The target is muconolactone Delta-isomerase from Actinomycetes.

Target sequence: MEFLVRVDVSHVFELPAAERDDVIRREQERGRDLLARGVIKHFWTLVGKRANVGVWVAADAEELHDVLSDLPIWPWADIEVTPLITHFLVTEAK

Starting antibody Fv, with each chain numbered sequentially: VH: QVQLQESGPGLVKPSQTLSLTCSFSGFSISTSALGYGWIRQPSGKGLEWLAYILANGKTNYNPSLKSRLTISKDTSKNQVSLKITSVTAADTAVYFCARVYHSGFKYWGQGTLVTVSS VL: DIQMTQSTSSLSASVGDRVTITCRASQRVSDYFAWYQQKPGKAVKLLIYYISSLASGVPSRFSGSGSGTDYTLTISSLQQEDFATYFCQQDLNLIATFGQGTKLEIK

Predicted starting complex, target first:
Amino acid sequence: MEFLVRVDVSHVFELPAAERDDVIRREQERGRDLLARGVIKHFWTLVGKRANVGVWVAADAEELHDVLSDLPIWPWADIEVTPLITHFLVTEAK
Amino acid sequence: QVQLQESGPGLVKPSQTLSLTCSFSGFSISTSALGYGWIRQPSGKGLEWLAYILANGKTNYNPSLKSRLTISKDTSKNQVSLKITSVTAADTAVYFCARVYHSGFKYWGQGTLVTVSS
Amino acid sequence: DIQMTQSTSSLSASVGDRVTITCRASQRVSDYFAWYQQKPGKAVKLLIYYISSLASGVPSRFSGSGSGTDYTLTISSLQQEDFATYFCQQDLNLIATFGQGTKLEIK
């Protein structure tokens, strides 16, 4: 399944600088790995915000939640998830 | 319930190609977001990772064995396969298939013994 | 290749003991570190992933920690079913390597 996932990381910047920089470093390493594994299929920065949006791939909502809850930024992130299905107009163009 | 089962030849002669198959039940490999891997264990020795095949179809191999390994998946049969060319006695091991999860392998098969002997 | 070293190949302990198993990576592996349990005739079981995250269905007496290149699996109060071989593993950059294993035996 595909999910539209929006992640706001503004609260990470409320941490002391050393802790913030460590969390950000570990999160970026995680992001590169998730992209390489194909768990994140598309990934964008939201212009002007400390936030990103992507298309994430998981077998179901439980698998996605497990991945999200293990992100280094999880304690400070605001995350919105919208499940997606292929629009019928795309399917009929087969 | 997720189940993985390895299938292999049991005995292979030196210089031949070893072919292994992993069959999955309880989920479809076409819908899984994660990936699959093969690991082997020679008798009384440690675990050696062989290959990944990821949800996006990308493959990655143990660098020391890369030229001899091919991992593939067949979504119509719900199977993942591994081939090892030009086998020797050093390839005698129990072979495991596993489902990739986060960092590591969450679900493992029981393993299948392959002996390389003339 | 990143080498994973479990310096203790065998460890004897009694039920109720606190047990610590160690693993050292030859270089930094970030968060990409896991522990596994292997028993004869059973599938290999994931215990800990991302250094300290407990896998689903694993008892809370298991815990993982790590600092720098040194990693530890702890069993706070050993149970009869915990006698097994334990392996560490890293998979930084999608290349996995395992430790040699530590066999935990009944004293």

All structures and binding outcomes here are computed predictions, not measurements.

Round 1 makes the replacement heavy S32R, and the variant is predicted to be a weaker binder than the starting design. In CDR-H1, the serine only grazes target A59. The arginine reaches target V57, but heavy A33 loses its own contact with V57, and heavy L34 comes away from target E63. The long side chain seems to displace its neighbours. The starting design remains the current lead.

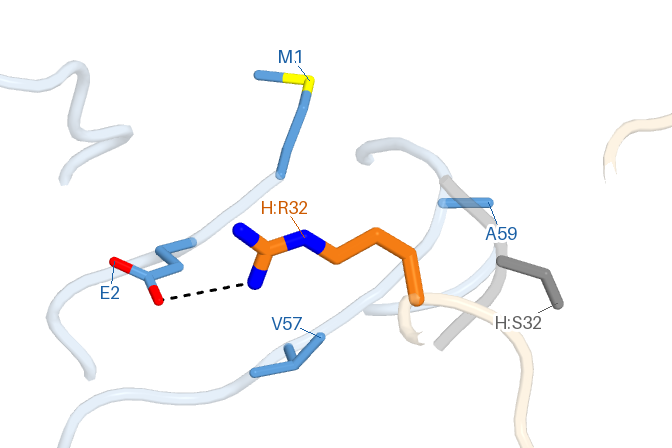
Heavy S32R near target V57 and A59, with the old side chain in gray, the new one in orange and target residues in blue. Only one of the repeated predictions is pictured each time, with dashes for its possible hydrogen bonds; some don't hold up in repeat predictions, and the text doesn't count them.

Round 2 combines heavy A33R + heavy L34R + heavy L54F, with essentially no effect on predicted binding. Heavy R33 keeps the contact with target V57, adds A58 and forms a backbone hydrogen bond to E63. Heavy R34 adds salt bridges to target E63 and D66, while in CDR-H2 the phenylalanine rests on target R37 as the leucine does. However, heavy Y101 loses its hydrogen bond to target D66. Gains and losses may cancel, and the set is not kept.

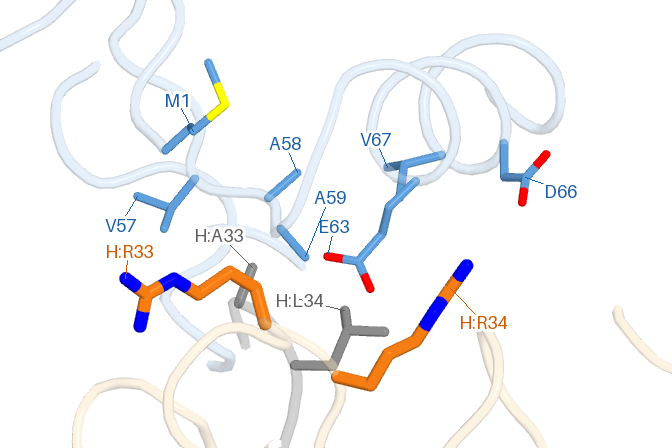
Heavy A33R + heavy L34R with target V57, A58, E63 and D66.

Round 3 tries heavy L34Y, and binding is expected to be poorer. The leucine lies against target E63; the tyrosine also hydrogen-bonds to it and touches target A59. Elsewhere, heavy L54 parts from target R37, and heavy H102 from target D66. Accommodating a rigid ring may cost more than its new contacts return.

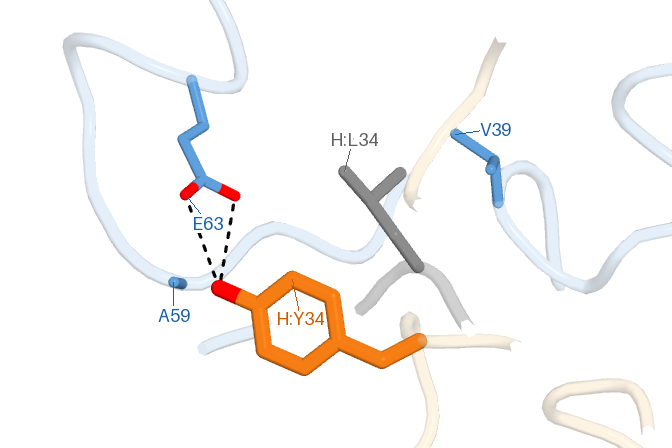
Heavy L34Y among target V39, A59 and E63.

Round 4 introduces light D91S, and the modelled antibody binds less readily. This CDR-L3 aspartate forms a salt bridge with target R37, which the short, neutral serine hardly reaches. Heavy H102 also loses its packing against target D66. The missing charge pair is the likely cause.

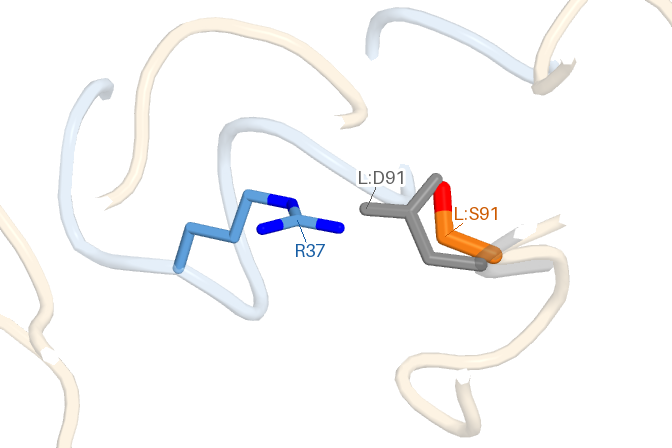
Light D91S beside target R37.

Round 5 tests heavy H102K + light Y32E + light Y49R, a variant predicted to bind more weakly than the current lead. The CDR-H3 lysine and the framework arginine both turn existing contacts with target D70 into salt bridges. In CDR-L1, the glutamate gives up the tyrosine's hydrogen bond to the backbone of target E29 and pairs with target R30, but sits close to the negative target D33. Heavy L54 loses target R37, and light S30 its hydrogen bond to target E29. Repulsion may contribute, though no single replacement can be blamed.

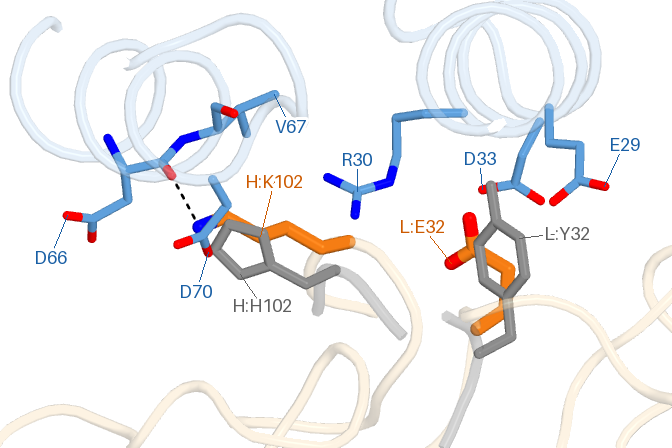
Heavy H102K + light Y32E with target E29, R30, D33, D66 and D70.

Round 6 makes light L94E, which is computed to be unfavorable. Both side chains lie against target R37 from CDR-L3, but the glutamate forms no salt bridge with it and brings a like charge near target D33. Heavy H102 also loses its backbone hydrogen bond to target R37. A nearby arginine, it seems, is not enough to make an acid welcome.

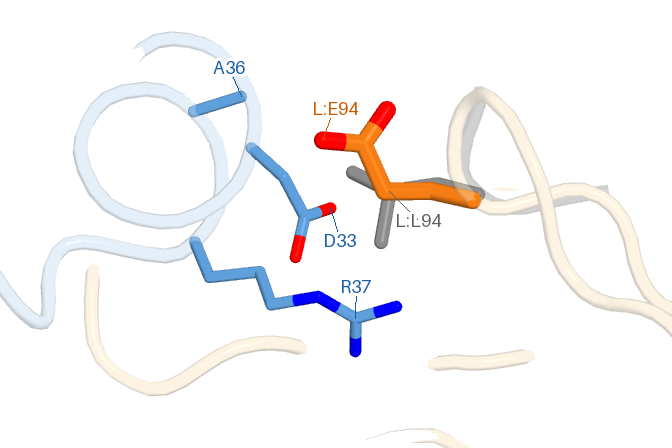
Light L94E near target D33, A36 and R37.

Round 7 tries light Y32F, and binding is expected to be far better. Removing the hydroxyl ends the hydrogen bond to the backbone of target E29, but the ring now packs against target E29 and R30 as well as D33. Light R28 gains contact with target R25, and light S30 with target E29. The plain ring probably settles better along the carbon portions of these charged helix residues. This variant becomes the current lead.

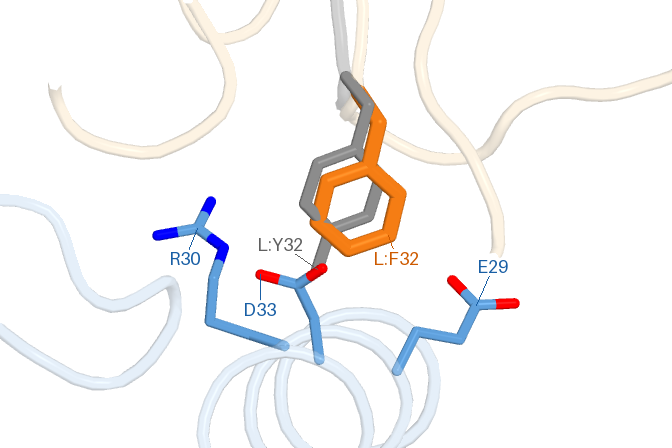
Light Y32F with target E29, R30 and D33.

Round 8 introduces light R28T, and the antibody is predicted to bind less readily. The CDR-L1 arginine forms a salt bridge with target E29 and leans on target R25 despite their shared charge. Threonine makes no lasting contact, and light S30 stops packing against target E29. The arginine's reach and charge pairing apparently outweigh the repulsion.

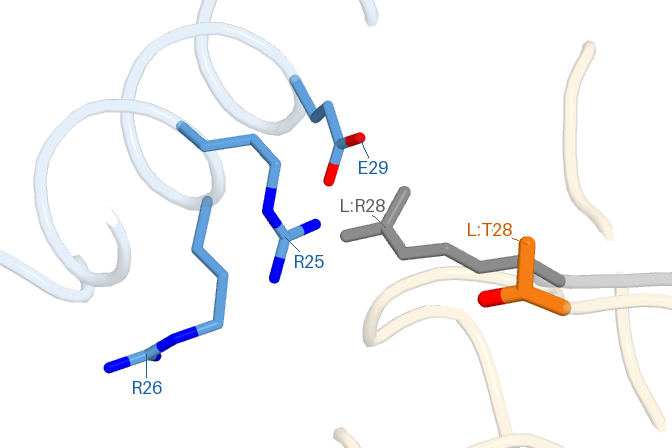
Light R28T near target R25, R26 and E29.

Round 9 combines light R28K + light S30R + light L94D, giving a much weaker predicted binder than the current lead. In the lead, light R28 and S30 engage target E29, and light L94 covers target A36 and R37. The variant cannot be placed reliably on the target, so there are no new contacts to explain the result.

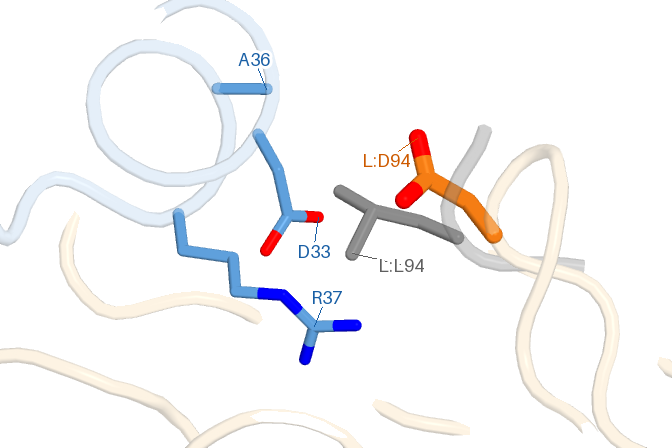
Light L94D with target D33, A36 and R37.

Round 10 makes heavy A55G, which is computed to be favorable. Either residue at this CDR-H2 position only brushes target R37, so the effect looks indirect, perhaps through glycine's greater backbone freedom. Heavy T31 now packs against target A59 with a hydrogen bond between their backbones, and heavy S32 hydrogen-bonds to target E63. In exchange, heavy H102 leaves target V67 and light Y49 leaves target D70. The replacement joins light Y32F in the current lead.

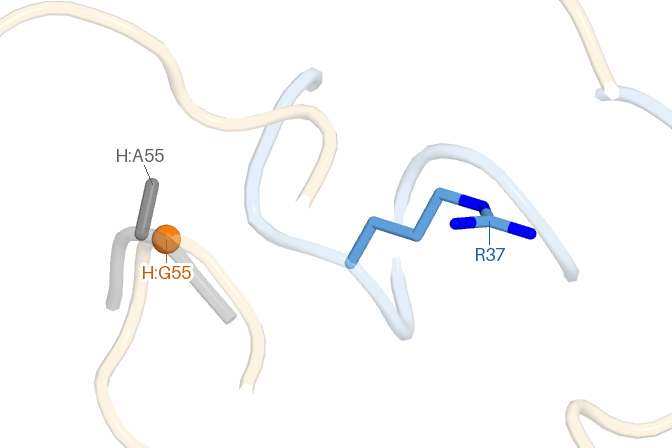
Heavy A55G near target R37.

Round 11 tries heavy F105L, and binding is expected to be poorer. Neither side chain at this CDR-H3 position holds a contact with the target. Light Y49 returns to target D70, while heavy S32 loses its hydrogen bond to target E63. The phenylalanine may support the binding loops from behind, although the contacts do not establish this.

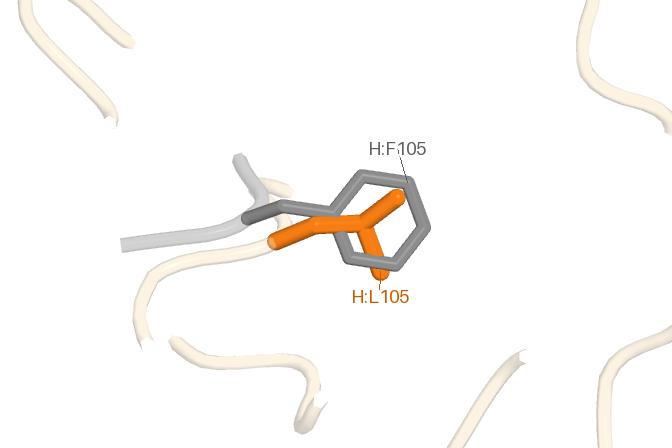
Heavy F105L, with no target residue close enough to be drawn.

Round 12 introduces heavy L34Y + heavy G55A + light F33L, and the modelled antibody binds far less readily. Heavy position 34 trades its backbone hydrogen bond to target R37 and its contact with E63 for packing against target V39 and V67. Heavy position 55 still only skims target R37, and light position 33, in CDR-L1, has no stable target contact either way. Heavy S32 loses its bond to target E63, while heavy H102 regains target V67 and light Y49 regains target D70. This partly reverses round 10, but the three effects cannot be separated.

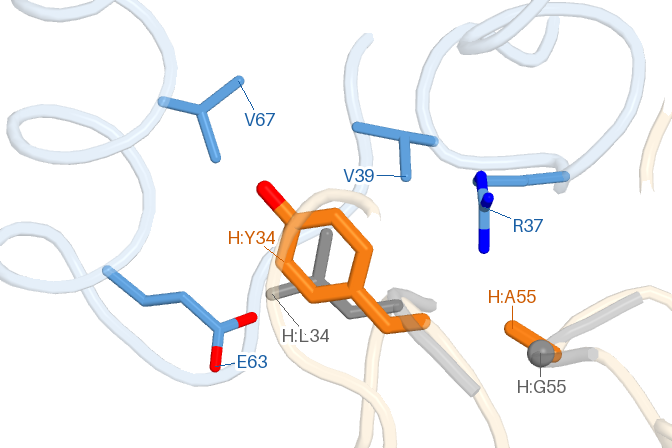
Heavy L34Y + heavy G55A with target R37, V39, E63 and V67.

Round 13 tests heavy L34Y alone, and the variant is a weaker predicted binder than the current lead. The tyrosine still touches target E63, but the backbone hydrogen bond to target R37 goes, as does the contact of heavy Y101 with target E63. Renewed contacts with target V67 and D70 do not compensate. Together with round 3, this suggests that the ring fits poorly in either background.

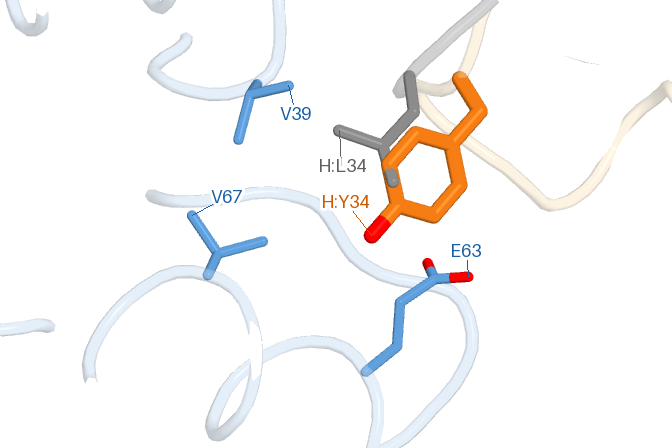
Heavy L34Y among target V39, E63 and V67.

Round 14 makes light L94G, which is computed to be strongly unfavorable. The leucine rests on target A36 and R37, and glycine has no side chain to take its place. Heavy Y101 also loses its packing against target E63 and D66. Read alongside the acidic replacements here, this points to a need for nonpolar bulk.

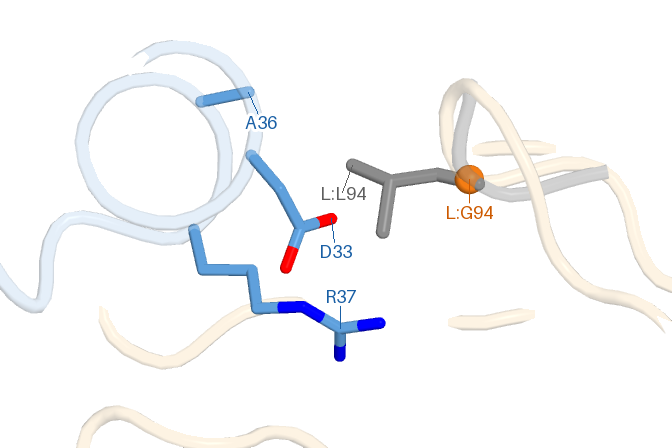
Light L94G near target D33, A36 and R37.

Round 15 combines heavy A33F + heavy L54F + light Y50I, and binding is expected to be better. Heavy F33 keeps the alanine's contacts with target V39 and V57 and adds G38, plausibly covering this nonpolar patch more fully. Heavy F54 stays against target R37. In CDR-L2, light I50 retains target D70 but releases target R30, which gains a hydrogen bond with heavy S103 and loses its salt bridge to light D31. Heavy L34 reaches target V67, while packing is lost between heavy H102 and target D70 and between light S30 and target E29. The credit belongs to the set, and all three are kept.

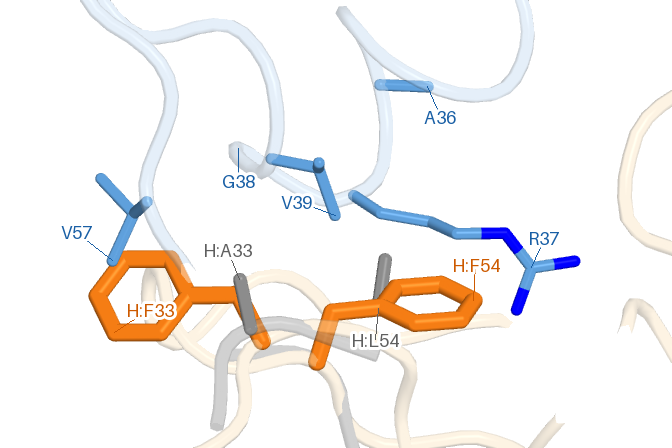
Heavy A33F + heavy L54F with target R37, G38, V39 and V57.

The best design overall carries heavy A33F + heavy L54F + heavy A55G + light Y32F + light Y50I. It is predicted to bind far better than the start, with a confidently modelled interface.

Its sequence: VH: QVQLQESGPGLVKPSQTLSLTCSFSGFSISTSFLGYGWIRQPSGKGLEWLAYIFGNGKTNYNPSLKSRLTISKDTSKNQVSLKITSVTAADTAVYFCARVYHSGFKYWGQGTLVTVSS VL: DIQMTQSTSSLSASVGDRVTITCRASQRVSDFFAWYQQKPGKAVKLLIYIISSLASGVPSRFSGSGSGTDYTLTISSLQQEDFATYFCQQDLNLIATFGQGTKLEIK

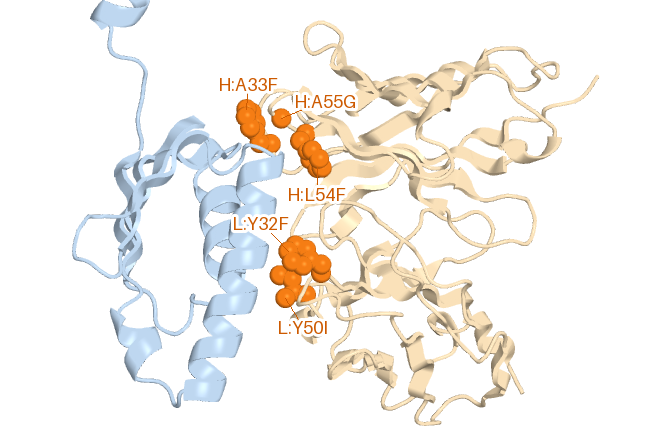
The whole final complex, with the target in pale blue, the binder in pale orange and side chains that differ from the start as orange spheres.

On this heavily charged target surface, the predictions favor nonpolar packing supported by a few well-placed charges. Along the helix bearing target E29, R30 and D33, they prefer phenylalanine at light 32, with arginine at light 28 to pair with E29. Around target R37, they favor aspartate at light 91 and leucine at light 94. Beside target E63, heavy 34 does better as leucine than as tyrosine. Phenylalanines at heavy 33 and 54 with isoleucine at light 50 are favored as a group, while glycine at heavy 55 and phenylalanine at heavy 105 seem to help indirectly.

The predictions argue against placing acids near target D33, putting arginine at heavy 32, or shortening the side chains at light 28, 91 and 94. Extra salt bridges bring no predicted gain in the combinations tried, so each new contact has to be weighed against those its neighbours lose.